A minibinder for a putative transcriptional regulator from Eubacteriales, step by step

The target is a putative transcriptional regulator from Eubacteriales, and the sequence shown may be one domain of it. Every structure and every binding result described here was computed by a model, and none was measured.

Target sequence: MENIKKLPESEMKLLEIIWRDEPVRSGDLVEKSFAEYGWKKSTVYTILKKLVTKGLALNENSVITATHPRDEVLSERSEDVIERSYGGSLPLFLTAFLSREKLTRSEAEELKKLIDEYTEEG
Starting binder sequence: GPPVNLVIVLGKNDLEVEIDEEPGPTLEEADDGDFVLFLVYPSKAEAERVKKLAIRAFKGDPEAKEELARIAKEQFPDNPYVEELIKRIQQ

Predicted structure:
Amino acid sequence: MENIKKLPESEMKLLEIIWRDEPVRSGDLVEKSFAEYGWKKSTVYTILKKLVTKGLALNENSVITATHPRDEVLSERSEDVIERSYGGSLPLFLTAFLSREKLTRSEAEELKKLIDEYTEEG
Amino acid sequence: GPPVNLVIVLGKNDLEVEIDEEPGPTLEEADDGDFVLFLVYPSKAEAERVKKLAIRAFKGDPEAKEELARIAKEQFPDNPYVEELIKRIQQ
């Protein structure tokens, strides 16, 4: 796995702008990053370099694109949290989450449909 | 200690210089004409010296301009942007 699971929050924040506006020129990325996060140019270029080095972004003649779709990166990060904090147990994660907040009936029915959809029958 | 990166963003009318721990010297030109230098030094003390040098050069110190230009040429001798960078430093 490319370092998606261990992606720092700053790198995620820059990727959010890239996913929204790609292909984006590096000067525009700097402007947008300042507007959204107050980041100065050096911060943006440093974070961008980290993303490019990890293979998560491309910088081609100052035009920036992401190499992976947003939902893939988010899924990998969610899986990492479950692995590190819940031993890879989705049921344990759900138990912890639901102990704080109950599902509505509608939410429960949607979740059951998703579970059925992603469950293989033996 | 681990090597230290010095990040210099030299714009037409502004300068940003930061010290970071990411390795790898490179020289890049950004879309808006900024030059972005990633320089690697063996210690924070050496990175701080060059950071101060860049600030002095930007403020017009001719000895600092000459030394910064020499560093750029030594670090990036075959980089296609180095000659334009040197012209910017010496303005």

The first step was F38N, in strand 4 of the binder. The way I see it, F38N is a predicted loss for binding, so the starting design was kept. Neither version was placed on the target with any confidence, so there were no dependable contacts to compare. One possible reason is that asparagine gives up the large, apolar ring of phenylalanine.

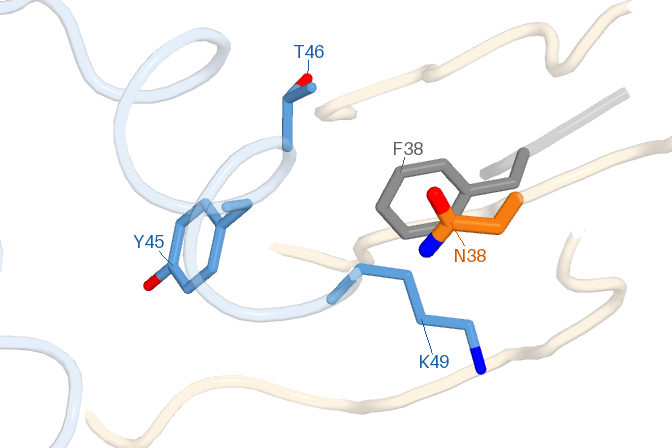
F38N, with the old side chain in gray, the new one in orange and the target's Y45, T46 and K49 in blue. Dashes in these pictures mark polar contacts in a single prediction; the text goes by what most predictions agree on, which may be fewer bonds.

The second step was V7I, in strand 1 of the binder. When V7I was modeled, the complex with the target was essentially unaffected, and the mutation was not carried forward. Again neither version had a trustworthy position on the target, so contacts cannot explain the result. The change itself was mild, since valine and isoleucine are both apolar and differ little in size.

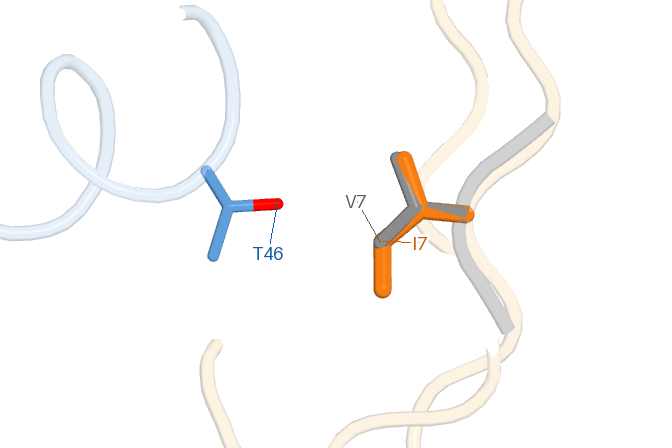
V7I, shown with the target's T46.

The third step was E28W, in strand 3 of the binder. The E28W variant is thought to leave this binder better able to bind the target, and it became the best design so far. E28 had no dependable contacts because the starting design had no reliable placement. W28 was predicted to sit against the target's Y45, L48, K49, V52 and N59. A likely reason is that a large aromatic side chain can cover far more of this partly apolar patch than a charged glutamate can.

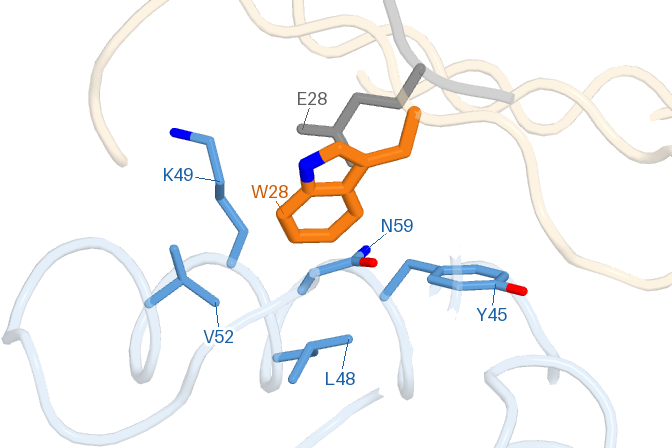
E28W, shown with the target's Y45, L48, K49, V52 and N59.

The fourth step was P23A, in the binder loop between strands 2 and 3. Predicted binding by the P23A variant resembled that of the best design so far, which stayed in place. Before and after, the backbone of residue 23 made a hydrogen bond to the target's K49. Since that contact does not rely on the side chain, it is reasonable that swapping the side chain mattered little.

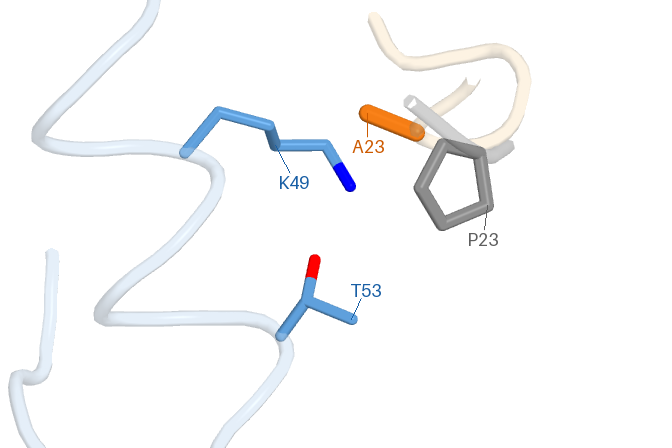
P23A, shown with the target's K49 and T53.

The fifth step joined three binder mutations, E18D + W28F + Y81N, in strand 2, strand 3 and helix 3. The way I see it, E18D + W28F + Y81N is a predicted loss for binding, and all three were dropped. D18 kept a hydrogen bond to the target's S42 and added a salt bridge with its K40. F28, however, touched only Y45 of the five target residues W28 had covered, and N81 lost the hydrogen bond Y81 had made to the target's N61. Elsewhere, the binder's F38 gained contact with the target's T46. The smaller ring at position 28 may have contributed, but the three changes cannot be separated.

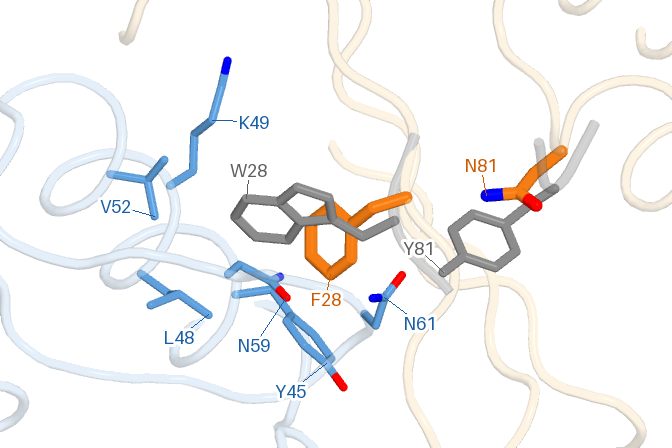
W28F and Y81N, shown with the target's Y45, L48, K49, V52, N59 and N61.

The sixth step was D20W, in strand 2 of the binder. When D20W was modeled, the complex with the target was destabilized, and the best design so far was kept. D20 had rested against the target's T46 and formed a salt bridge with its K50. With W20, the model no longer placed the binder reliably. Tryptophan has no negative charge to pair with a lysine, which probably explains part of the loss.

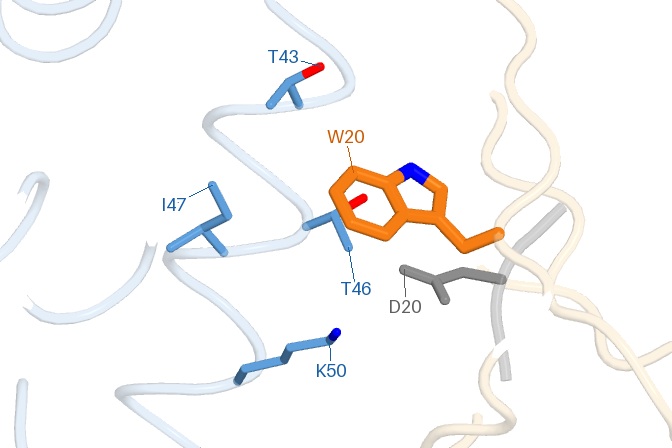
D20W, shown with the target's T43, T46, I47 and K50.

The seventh step was G24A, in the same binder loop as P23. The G24A variant is thought to leave this binder just as able to bind the target, and it was not carried forward. Both G24 and A24 made only slight contact with the target's K49. Alanine adds just one small methyl group, so a neutral result seems reasonable.

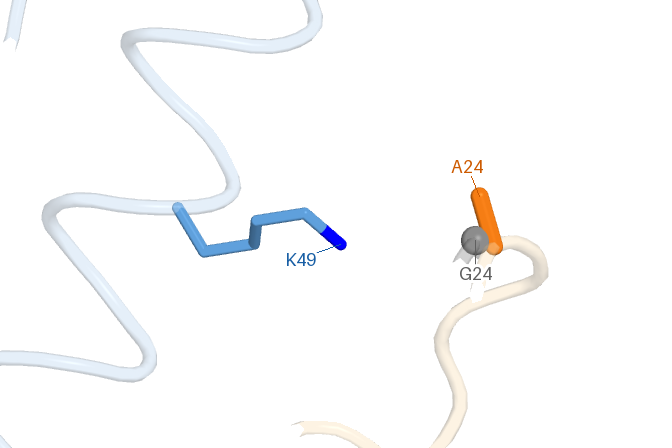
G24A, shown with the target's K49.

The eighth step was F38N again, now in a binder that carried W28. Predicted binding by the F38N variant trailed that of the best design so far by a wide margin, and the mutation was rejected. F38 had been packed against the target's Y45 and K49, while N38 came with no dependable placement at all. Asparagine is smaller and polar, so it probably cannot replace the apolar contact of the ring.

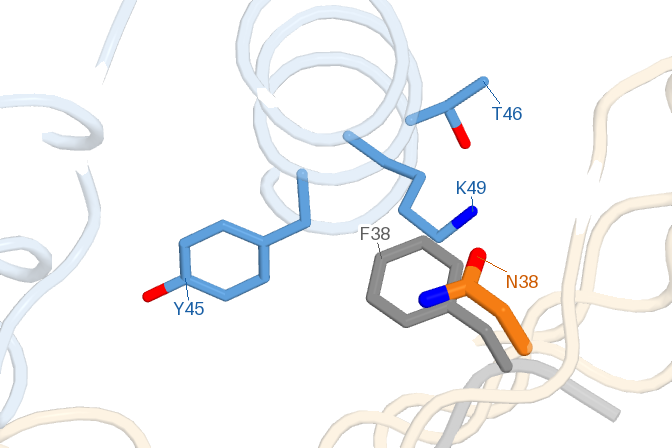
F38N in the design carrying W28, shown with the target's Y45, T46 and K49.

The ninth step joined E16R + D31P + D34N, in strand 2, the loop between strands 3 and 4, and strand 4 of the binder. The way I see it, E16R + D31P + D34N is a large predicted loss for binding, and none of it was kept. E16 had touched the target's K40 and K41 and hydrogen-bonded to S42 and to the backbone of K41 and S42. D31 had packed on the target's R25 and formed hydrogen bonds with S26, G27 and S62. D34 had made a salt bridge with the target's K41. No dependable contacts remained at any of the three positions. Removing negative charge opposite a positively charged surface may well have hurt, but the blame cannot be divided.

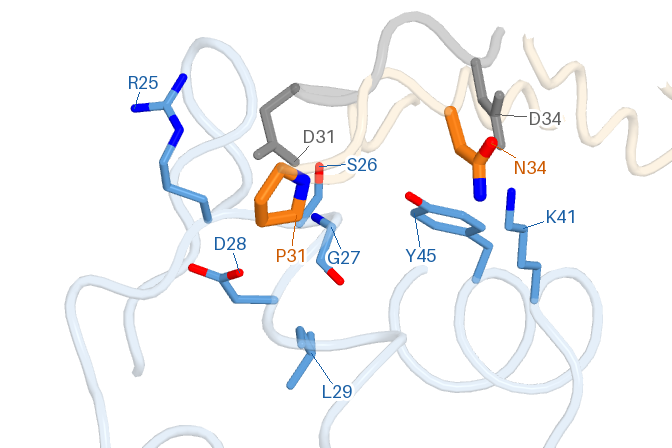
D31P and D34N, with the variant laid onto the earlier design's pose, shown with the target's R25, S26, G27, D28, L29, K41 and Y45.

The tenth step was E16L, which tested that strand 2 position alone. When E16L was modeled, the complex with the target was destabilized, and E16 was retained. The hydrogen bonds to the target's S42 and to the backbone of K41 and S42 were gone, along with a reliable placement. Leucine's side chain cannot form hydrogen bonds, which likely accounts for much of this.

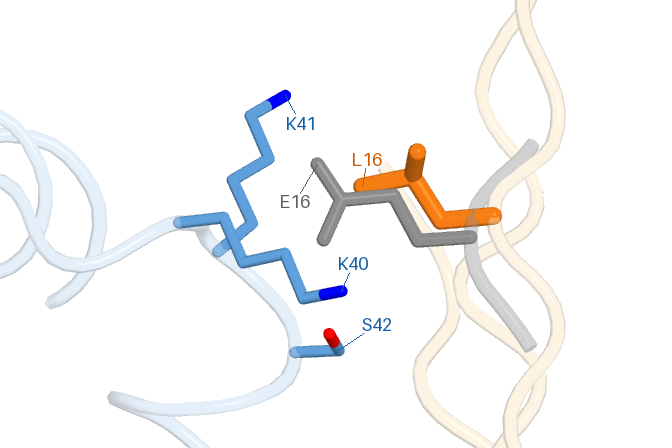
E16L, shown with the target's K40, K41 and S42.

The eleventh step was E18F, also in strand 2 of the binder. The E18F variant is thought to leave this binder less able to bind the target, so the best design so far stood. E18 had packed on the target's S42 and hydrogen-bonded to it, whereas F18 had no dependable contacts. Phenylalanine's side chain is apolar and cannot replace that hydrogen bond, a probable reason for the loss.

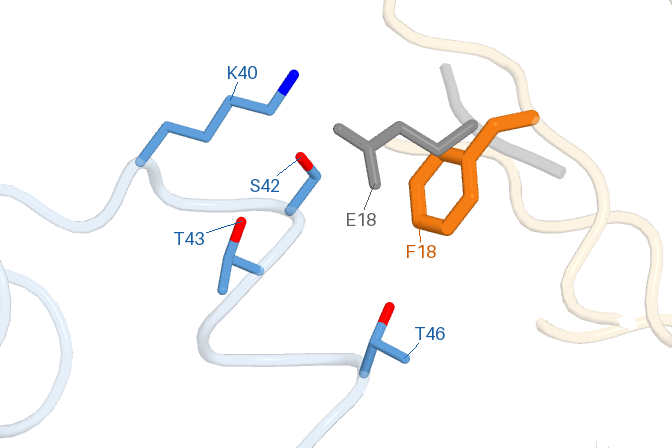
E18F, shown with the target's K40, S42, T43 and T46.

The twelfth step was F38Y, in strand 4 of the binder. Predicted binding by the F38Y variant trailed that of the best design so far, and F38 was kept. The contacts F38 had made with the target's Y45 and K49 were replaced by no reliable placement. Tyrosine keeps the ring but adds a polar hydroxyl, which this spot may not tolerate.

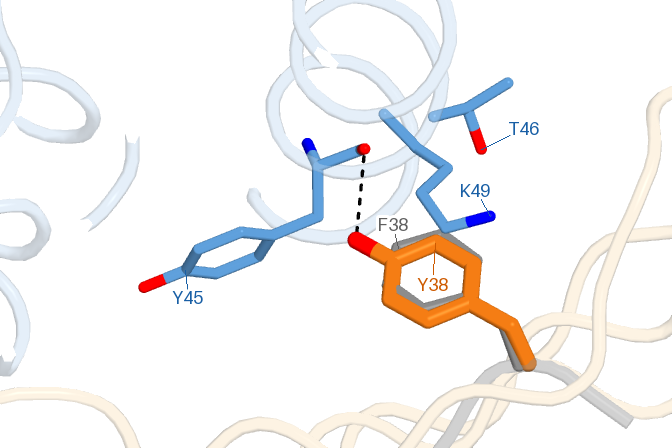
F38Y, shown with the target's Y45, T46 and K49.

The thirteenth step was F38L, at the same binder position. The way I see it, F38L is a predicted loss for binding, and it was not carried forward. L38 still touched the target's K49 but no longer its Y45. Around it, the binder's N5 gained contacts with K49, and E18 gained a hydrogen bond to the backbone of T43. In exchange, P23 and T26 lost their contacts with K49, and the backbone of D31 lost its hydrogen bond to S26. Leucine is apolar but smaller and has no ring, which may be why Y45 was left uncovered.

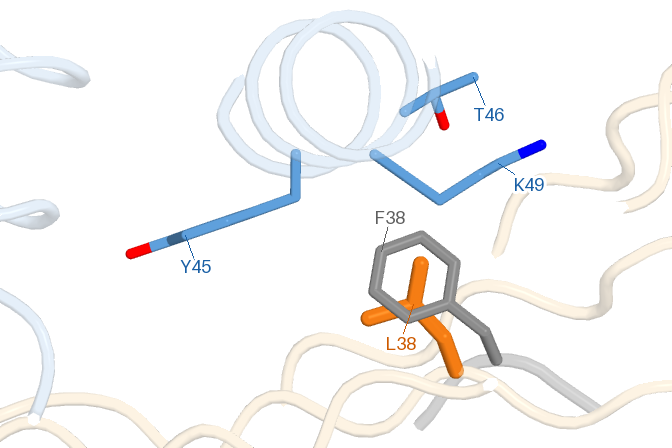
F38L, shown with the target's Y45, T46 and K49.

The fourteenth step joined P23A + E29K + F58H, in the loop after strand 2, in strand 3 and in helix 1 of the binder. When P23A + E29K + F58H was modeled, the complex with the target was stabilized, and all three mutations were carried forward. The listed contacts hardly explain it. The backbone of residue 23 still bonded to the target's K49, that of residue 29 still bonded to S62, and residue 58 had no steady contact before or after. P23A alone had been neutral in the earlier background, but the shares of E29K and F58H remain unknown.

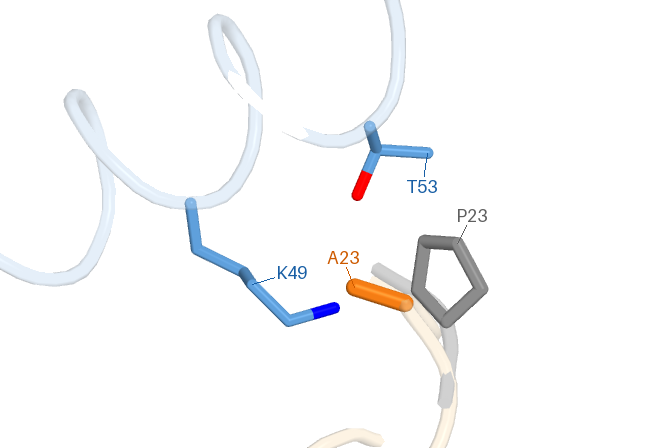
P23A, shown with the target's K49 and T53.

The fifteenth step was P25R, in the binder loop that also holds residues 23 and 24. The P25R variant is thought to leave this binder much better able to bind the target, and it became the best design so far. Yet neither P25 nor the binder's R25 had a steady target contact. Elsewhere, E18 gained packing on the target's S42, while E16 lost packing on K40. Those small shifts do not account for so large a predicted gain, and its cause stays open.

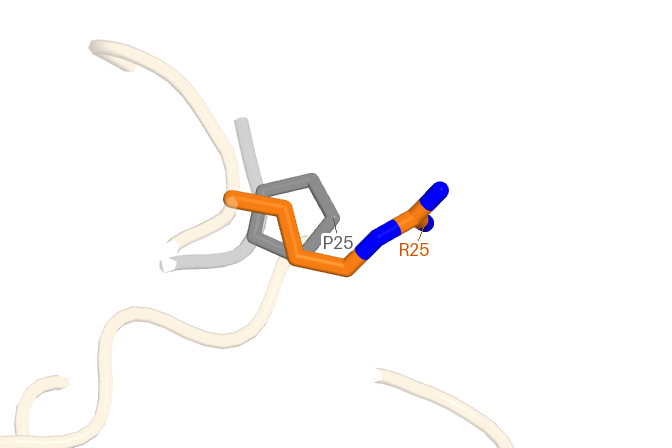
P25R, with no target residue close enough to be drawn.

The sixteenth step was W28L, in strand 3 of the binder. Predicted binding by the W28L variant trailed that of the best design so far by a wide margin, and W28 was kept. The tryptophan had covered the target's Y45, L48, K49, V52 and N59, while L28 only grazed N59. Leucine is apolar too, so the loss probably reflects its smaller size and missing aromatic ring.

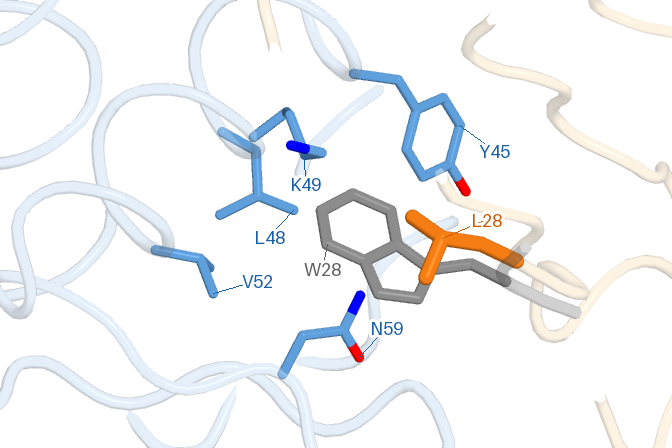
W28L, shown with the target's Y45, L48, K49, V52 and N59.

The overall best was therefore the design from the fifteenth step, carrying P23A, P25R, E28W, E29K and F58H. It was predicted to bind far better than the starting design, with a confidently modeled interface.

Final binder sequence: GPPVNLVIVLGKNDLEVEIDEEAGRTLWKADDGDFVLFLVYPSKAEAERVKKLAIRAHKGDPEAKEELARIAKEQFPDNPYVEELIKRIQQ

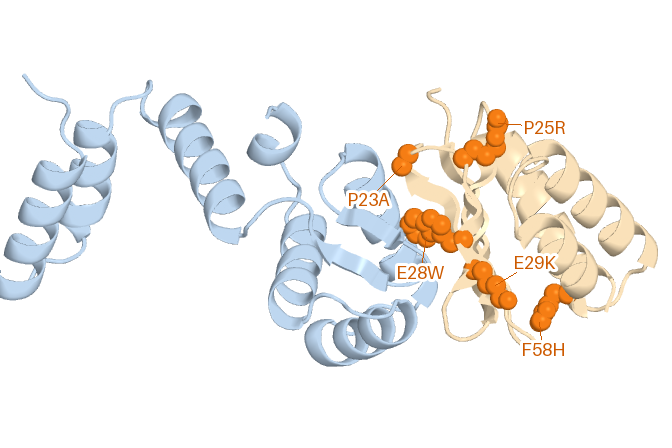
The whole final complex, with the target in pale blue, the binder in pale orange, and the side chains that differ from the start as orange spheres.

What does this target want from a binder? The predictions favor two aromatic anchors. Position 28 favors tryptophan, which spreads over the target's Y45, L48, K49, V52 and N59; glutamate and leucine fared worse there, and phenylalanine did so only alongside other changes. Position 38 favors phenylalanine, against Y45 and K49. Asparagine, tyrosine and leucine all lost ground, which suggests that it needs a ring that is also apolar.

Around these anchors, the predictions favor acidic side chains facing the target's lysines and nearby serines and threonines. E16 and E18 hydrogen-bond around K41, S42 and T43, and D20 pairs with K50. Avoid leucine at 16, phenylalanine at 18 and tryptophan at 20. D31 and D34 also look valuable, reaching S26 and K41 among others, but they were tested only together with a change at 16. The acids E21 and D32 are modeled in salt bridges with K50 and K41, though neither was tested.

Positions 7, 23 and 24 tolerated small apolar swaps, so they offer little to gain by that route. Finally, the gains from P25R and from the step containing E29K and F58H came without clear new contacts, so they are worth keeping in this design but not yet worth turning into a rule.